Researcher: The target is TnsA endonuclease: MPPCLLLELKPRKALKENIDQLRDGFYAAREYASSMQGWRFEVRTELSLIPALVSNANFLARYHAISLEDQFPDYPKRLFEELSARGRATPEILITACCSTFEEKAMALPYVWAMLAQRIVAFDIYSPIDNRSPIWIPS

The starting minibinder is: MTKEELLREAEELLRRMENKMSPEEREAFERFIERFKRAGNLSDAEFNFFLATYEFMKDEILR

Backbone model:
């Protein structure tokens, strides 16, 4: 899965009314994204953005109150340091790097969600969040 | 979802998938169920931690 997304946002109406005029620009953007080592170009509308924003908010709200301090094992610290060293990763990559067993990964993952919910870590809010979604430390 | 509902779902998943899980997955999932059963009153944060752990294990088992 590519780590980066080049995104074009257009209302559905504008797409329907202007598709012929917009098509050449979309093809150019797609080709540019492909040349950037697996970047993707997507065109999205308000209908696709609203469901993802709502579902992401509802999912992450569960984890807002999970404590990230004084944990044993120290998964919050290990996950954050690993992400900082990589710059960008997925939840799957982070837990695999920090954990050896299935059980350890299962215990670590809630802390990734907590860091996203508490805005310590960022993600693309316009795509449904899952274990393969790129995440990073915000500037 | 309540603790009772989640526990019931987890126990059913174990029964359904026990012959398809690796030994590691089965042992970890059984430990999860036992920890969840033994937990007393859970804050919302504690319950949501169990829920996240469960959802990870379920997704991996059903993959």
């Amino acid at each position: 899965m590519p780590p980066c997304l080049l995104l074009e946002l257009k209302p559905r109406k504008a797409l329907k009314e202007n598709i012929d005029q917009l098509r050449d620009g979309f093809y150019a953007a797609r080709e540019y994204a492909s040349s950037m080592q697996g970047w993707r170009f997507e065109v999205r509308t308000e209908l696709s953005l609203i469901p993802a924003l709502v579902s992401n908010a509802n999912f992450l709200a569960r984890y807002h109150a999970i404590s990230l301090e004084d944990q044993f094992p120290d998964y919050p610290k290990r996950l954050f340091e690993e992400l900082s060293a990589r710059g960008r990763a997925t939840p799957e990559i982070l837990i695999t790097a920090c954990c050896s067993t299935f059980e350890e990964k299962a215990m670590a993952l809630p802390y990734v969600w907590a860091m996203l919910a508490q805005r310590i870590v960022a993600f693309d809010i316009y795509s449904p969040i899952d274990n393969r979604s790129p995440i990073w430390i915000p500037s | 979802m309540t603790k009772e509902e989640l526990l019931r779902e987890a126990e059913e998943l174990l029964r359904r998938m026990e012959n398809k899980m690796s030994p590691e997955e089965r042992e970890a999932f059984e430990r999860f169920i036992e920890r969840f059963k033994r937990a007393g009153n859970l804050s919302d944060a504690e319950f949501n931690f169990f829920l996240a752990t469960y959802e990870f294990m379920k997704d991996e088992i059903l993959r």

Modeller: All structures and binding changes here are computed predictions, not observations.

Researcher: For tighter binding, is a binder with Phe49 to Val, Ala52 to Arg and Thr53 to Asp worth synthesizing?

Modeller: No, it is predicted to bind far worse than the start, our reference. On the reference's third helix, Phe49 lies against target Ile66, Met107, Pro110 and Tyr111, Ala52 meets target Tyr63 and Pro110, and Thr53 hydrogen-bonds to the target's Ala106 backbone. Crowding charges into this largely nonpolar patch may be costly, but the mutant has no reliable pose.

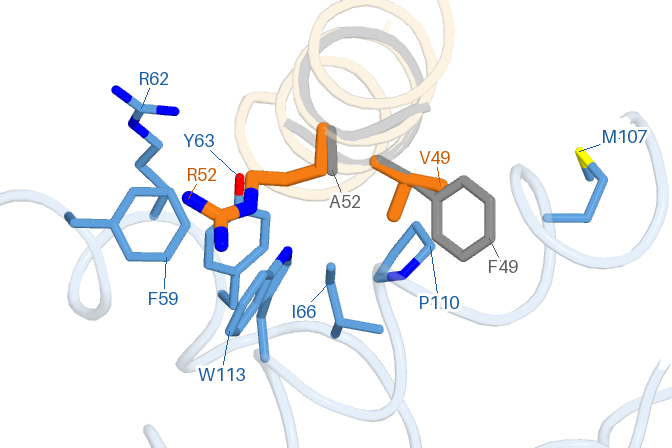
Ala52 to Arg and Phe49 to Val are overlaid on the reference pose, old side chains gray and new orange, with target residues including Tyr63 and Pro110 in blue. In every panel, a dashed line is a polar contact in that particular model; the discussion ignores those that don't recur across predictions.

Researcher: Does binding drop with Ala28 to Tyr, Phe49 to Asp and Phe56 to Ile?

Modeller: Yes, predicted binding drops sharply. Binder Ala28, on the second helix, sits against target Phe102 and Glu103, while binder Phe56 nestles among target Ile95, Phe102, Lys105, Ala106 and Leu109. Removing two aromatic rings could weaken packing, though the new contacts are uncertain.

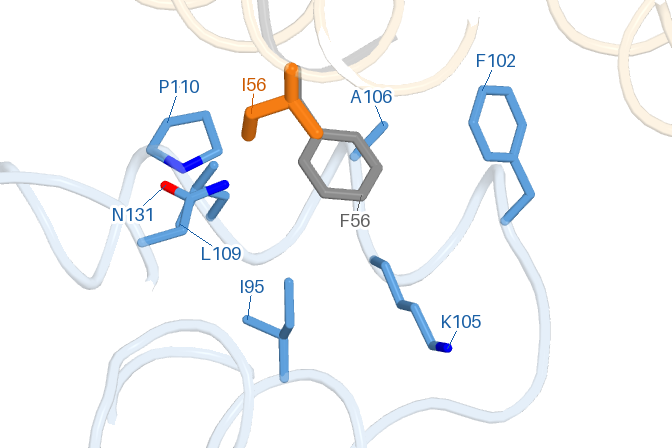
Phe56 to Ile is overlaid on the reference pose near target Ile95, Phe102 and Leu109.

Researcher: Does Arg35 to Gln with Glu60 to Leu retain, exceed or fall short of the reference's binding?

Modeller: It is predicted to fall far short. Binder Arg35 forms a salt bridge with target Glu103, and binder Glu60 touches target Phe102. Neutral glutamine cannot keep that charge pairing, a possible cause, but there is no dependable pose to check.

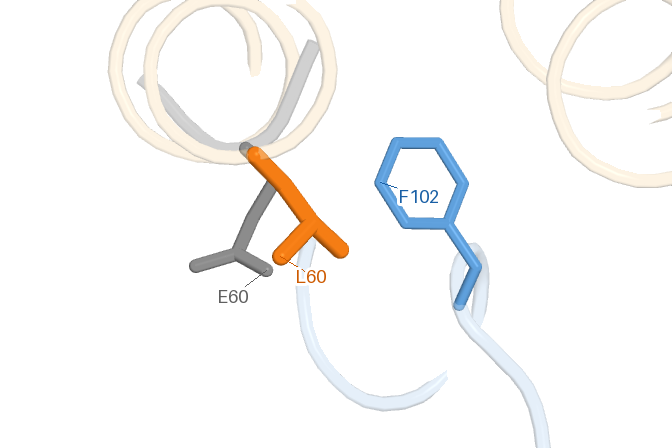
Glu60 to Leu appears with target Phe102.

Researcher: Are Phe49 to Leu, Ala52 to Leu and Phe56 to Leu likely to hurt the interaction?

Modeller: Yes, severely, according to the prediction, which leaves the binder's placement unresolved. All three positions stay hydrophobic, so shape may matter: leucine lacks phenylalanine's flat face and needs more room than alanine.

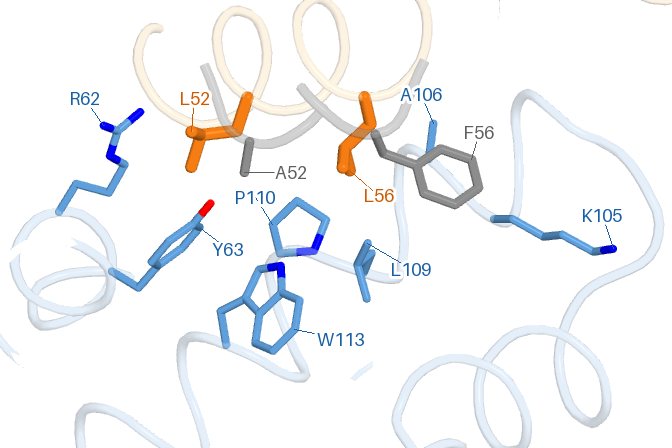
Phe56 to Leu and Ala52 to Leu appear with target Tyr63, Leu109 and Pro110.

Researcher: What is the net effect of Glu24 to His and Ala52 to Met?

Modeller: A large computed loss in binding, with no trustworthy pose. Binder Glu24, on the second helix, touches target Phe102 and hydrogen-bonds to its backbone. Histidine might lose that bond, and methionine might crowd target Tyr63 and Pro110.

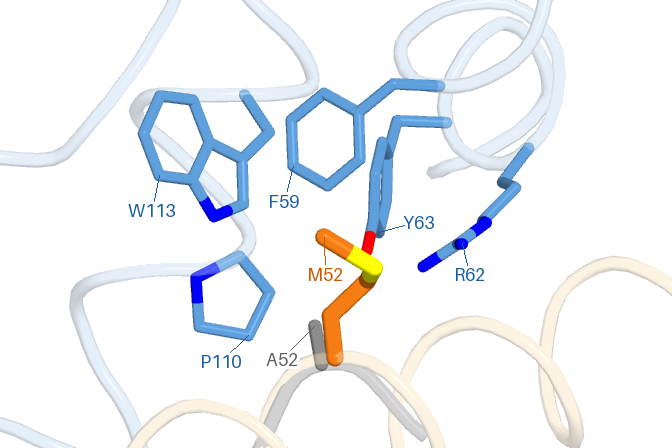
Ala52 to Met is overlaid on the reference pose near target Tyr63, Pro110 and Trp113.

Researcher: Is the mutant with Ala52 to Leu and Glu60 to Met worth making?

Modeller: No, it is expected to bind far worse. Its contacts are uncertain, but leucine may overfill alanine's space beside target Pro110. Replacing the glutamate next to target Phe102 could also contribute.

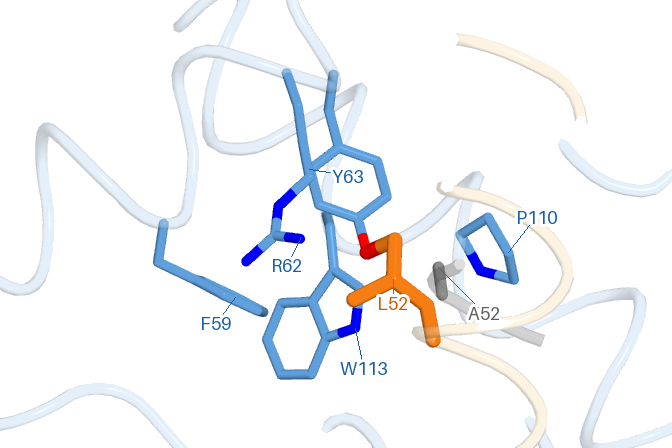
Ala52 to Leu appears with target Tyr63, Pro110 and Trp113.

Researcher: Judge Glu25 to Ile with Ala28 to Glu: does binding drop?

Modeller: Yes, modelled binding drops steeply. Binder Ile25 still touches target Phe102, and binder Glu28 gains hydrogen bonds to the target backbone at Phe102 and Glu103. However, it brings a negative charge close to that same Glu103, and binder Glu24 loses its backbone hydrogen bond. Those costs plausibly outweigh the gains.

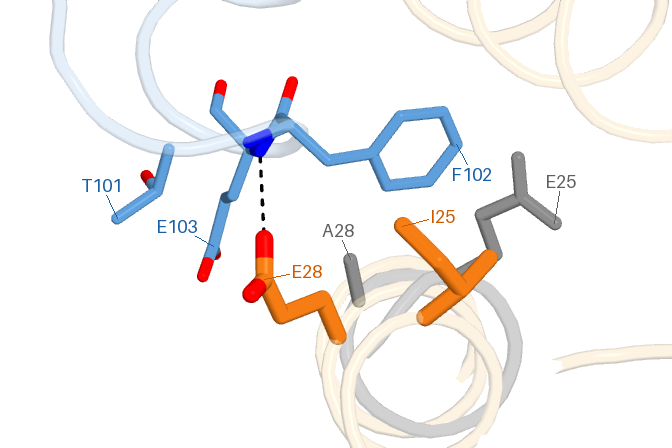
Ala28 to Glu and Glu25 to Ile appear with target Thr101, Phe102 and Glu103.

Researcher: How does a mutant with Glu24 to Trp, Glu60 to Phe and Arg63 to Gln compare with the reference?

Modeller: Its predicted binding falls far short. Glutamine removes the binder's terminal positive side chain near target Arg132, which should ease repulsion. But two bulky rings replace glutamates around target Phe102 and may not fit; no convincing pose emerges.

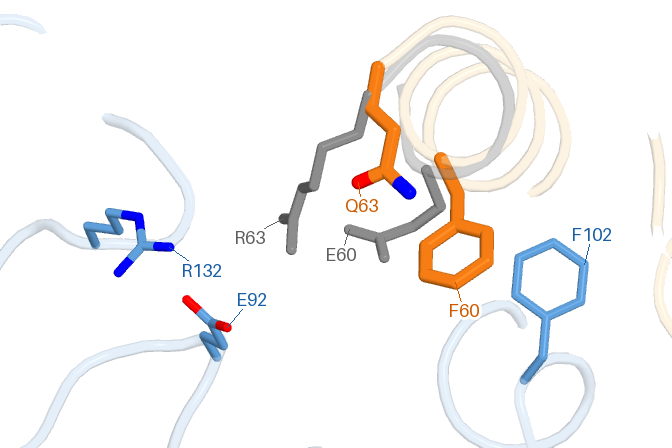
Glu60 to Phe and Arg63 to Gln appear with target Glu92, Phe102 and Arg132.

Researcher: Would Ala28 to His, Arg35 to Phe and Asn48 to Tyr hurt?

Modeller: Yes, expected binding suffers greatly. Phenylalanine cannot preserve the salt bridge to target Glu103, and tyrosine may forfeit binder Asn48's hydrogen bond to the target's Arg62 backbone. With the pose uncertain, the cause stays open.

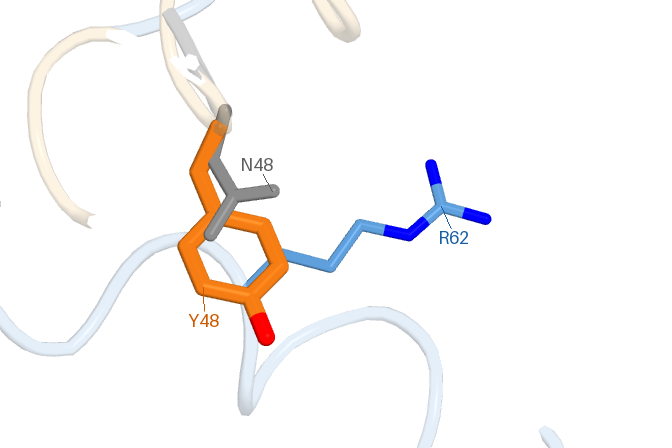
Asn48 to Tyr is overlaid on the reference pose beside target Arg62.

Researcher: What do Glu24 to Leu and Ala52 to Lys do overall?

Modeller: They bring a large predicted loss in binding. Leucine's side chain cannot hydrogen-bond to target Phe102, and lysine puts length and charge where alanine met target Tyr63 and Pro110. Both explanations are tentative without a settled pose.

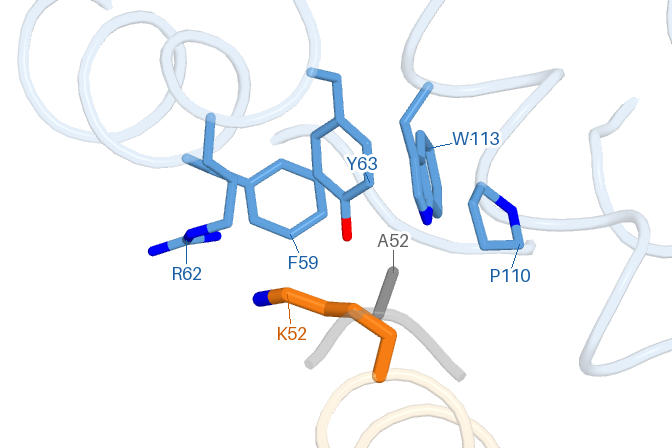
Ala52 to Lys appears with target Arg62, Tyr63 and Pro110.

Researcher: Do Leu51 to Tyr, Ala52 to Tyr and Arg63 to Asp together merit synthesis?

Modeller: No, computed binding is far worse, and the binder cannot be placed reliably. Binder Leu51 originally rests against target Arg62. Another larger residue at binder position 52 suggests crowding again, although that position never changes alone.

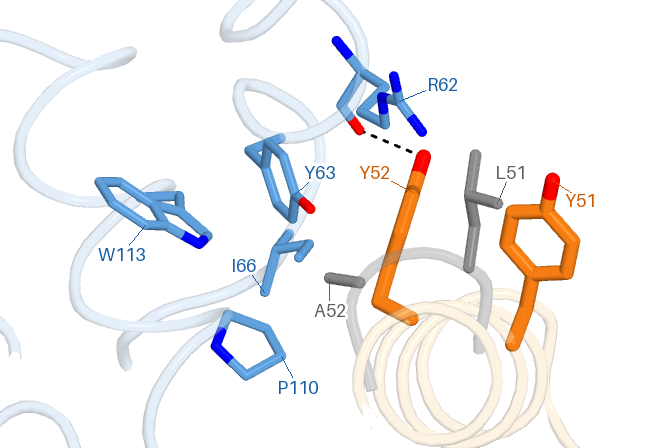
Ala52 to Tyr and Leu51 to Tyr appear with target Arg62, Tyr63 and Pro110.

Researcher: Does binding fall with Asn48 to Ala and Glu55 to His?

Modeller: Yes, it is predicted to fall, so the start remains the reference. Binder Ala48 still touches target Arg62 but loses the backbone hydrogen bond. Binder His55 gives up glutamate's salt bridge to that arginine and finds no lasting contact. Losing both without compensation may explain the decline.

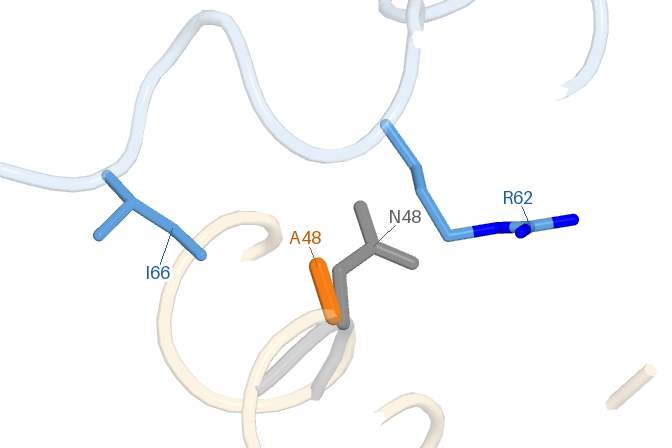
Asn48 to Ala appears near target Arg62 and Ile66, with the old binder overlaid on the new pose.

Researcher: Do Glu25 to Gln, Phe49 to Lys and Phe56 to Tyr retain, exceed or fall short of the reference's binding?

Modeller: They are predicted to exceed it, and this mutant becomes the reference. Binder Lys49 loses contact with target Met107 but keeps target Ile66, Pro110 and Tyr111, adding a hydrogen bond to the last. Its hydrocarbon stem and polar tip seem to suit that patch. Binder Gln25 and Tyr56 preserve the earlier packing, binder Met57 reaches target Glu103, and binder Arg63 no longer sits near target Arg132. No single mutation can take the credit.

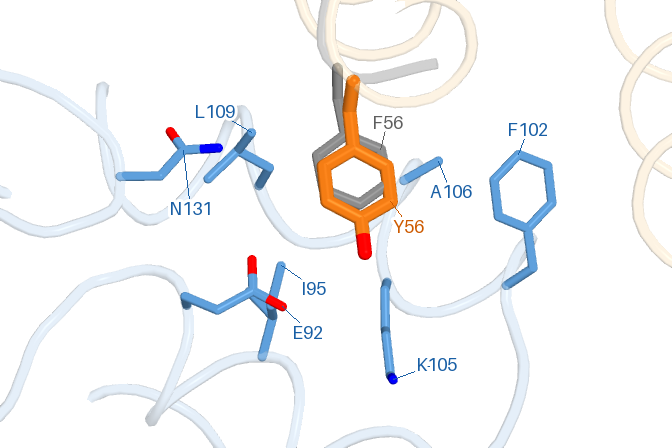
Phe56 to Tyr appears with target Ile95, Phe102, Lys105 and Leu109.

Researcher: On that reference, are Asn48 to Ala and Leu51 to Ile likely to hurt?

Modeller: No, they are predicted to help, and both join the reference. Binder Ala48 loses the hydrogen bond but now touches target Tyr63 and Ile66 as well as Arg62. Binder Ile51 settles against that arginine, which leucine only grazed in the previous reference. Closer packing probably compensates, even though binder Glu55's salt bridge also disappears.

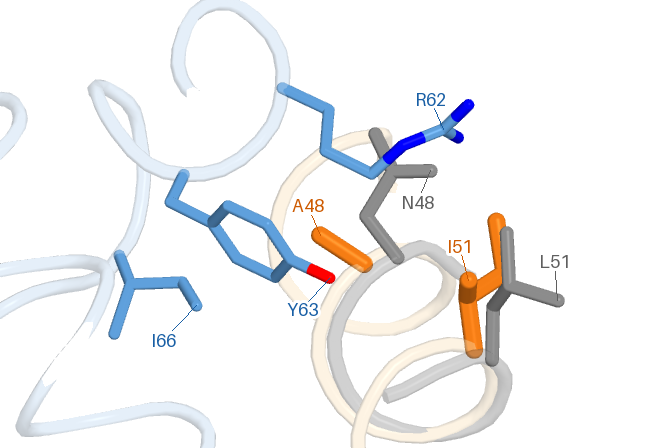
Asn48 to Ala and Leu51 to Ile appear with target Arg62, Tyr63 and Ile66.

Researcher: What is the net effect of Glu24 to Val, Gln25 to Arg and Arg31 to His?

Modeller: A net loss in modelled binding. Binder Arg25 stays against target Phe102, but binder Val24 loses both its packing and its hydrogen bond there. Binder His31 trades a salt bridge to target Glu103 for a hydrogen bond and packing, and binder Arg35's bridge goes too. Weaker polar anchoring is the likely cause.

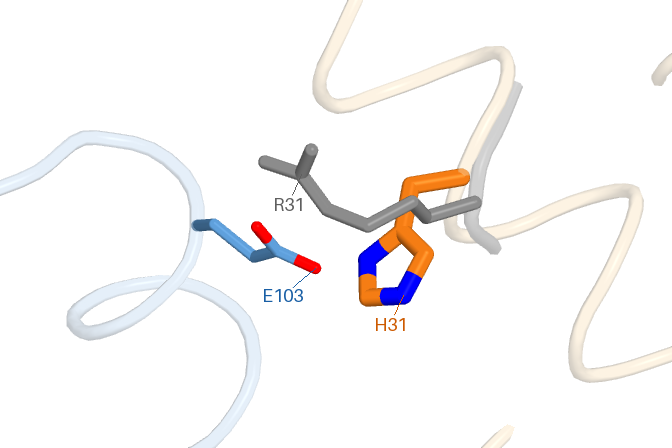
Arg31 to His appears beside target Glu103.

Researcher: Is Gln25 to Lys with Ala48 to Ser worth synthesizing?

Modeller: No, it is predicted to bind worse. Binder Ser48 restores the hydrogen bond to the target's Arg62 backbone but loses target Ile66. Binder Lys25 still touches target Phe102, while binder Glu24 stops packing there. The regained bond apparently does not offset the lost packing.

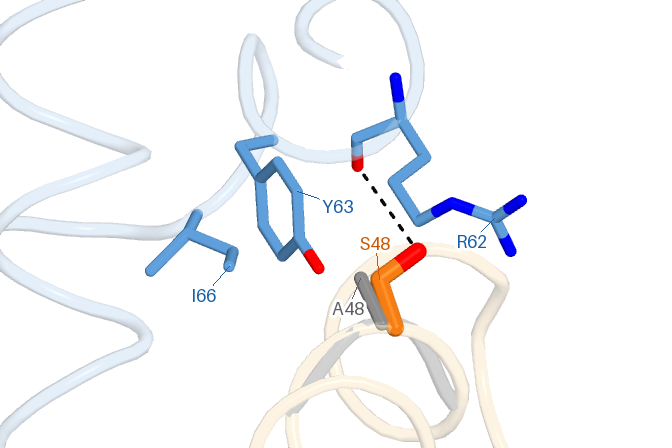
Ala48 to Ser appears with target Arg62, Tyr63 and Ile66.

Researcher: Which design is best overall?

Modeller: The one carrying Glu25 to Gln, Asn48 to Ala, Phe49 to Lys, Leu51 to Ile and Phe56 to Tyr. It has a confidently modelled interface and is predicted to bind far better than the start: MTKEELLREAEELLRRMENKMSPEQREAFERFIERFKRAGNLSDAEFAKFIATYEYMKDEILR

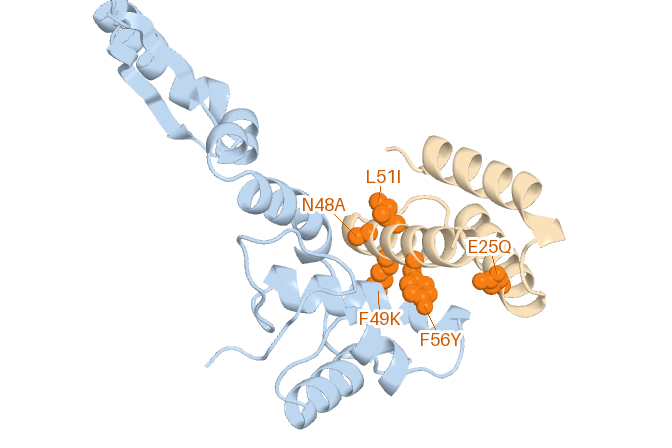
The whole complex shows the target in pale blue and the binder in pale orange, with side chains changed from the start as orange spheres.

Researcher: What does this target want from a binder?

Modeller: On the binder's third helix, the predictions favor small residues at 48 and 52 against target Tyr63, and isoleucine at 51 against target Arg62. They favor a long side chain with a polar tip at binder position 49, Thr53's hydrogen bond, and an aromatic ring at 56. Target Phe102 is surrounded by that ring and binder Glu24, Gln25, Ala28, Met57 and Glu60, while binder Arg31 and Arg35 pair with target Glu103.

In the binder, they disfavor enlarging Ala52, placing acids at 28 or 49, removing the ring at 56, and replacing Glu24, Glu60 or either paired arginine. Because the mutations come in groups, each preference is an inference.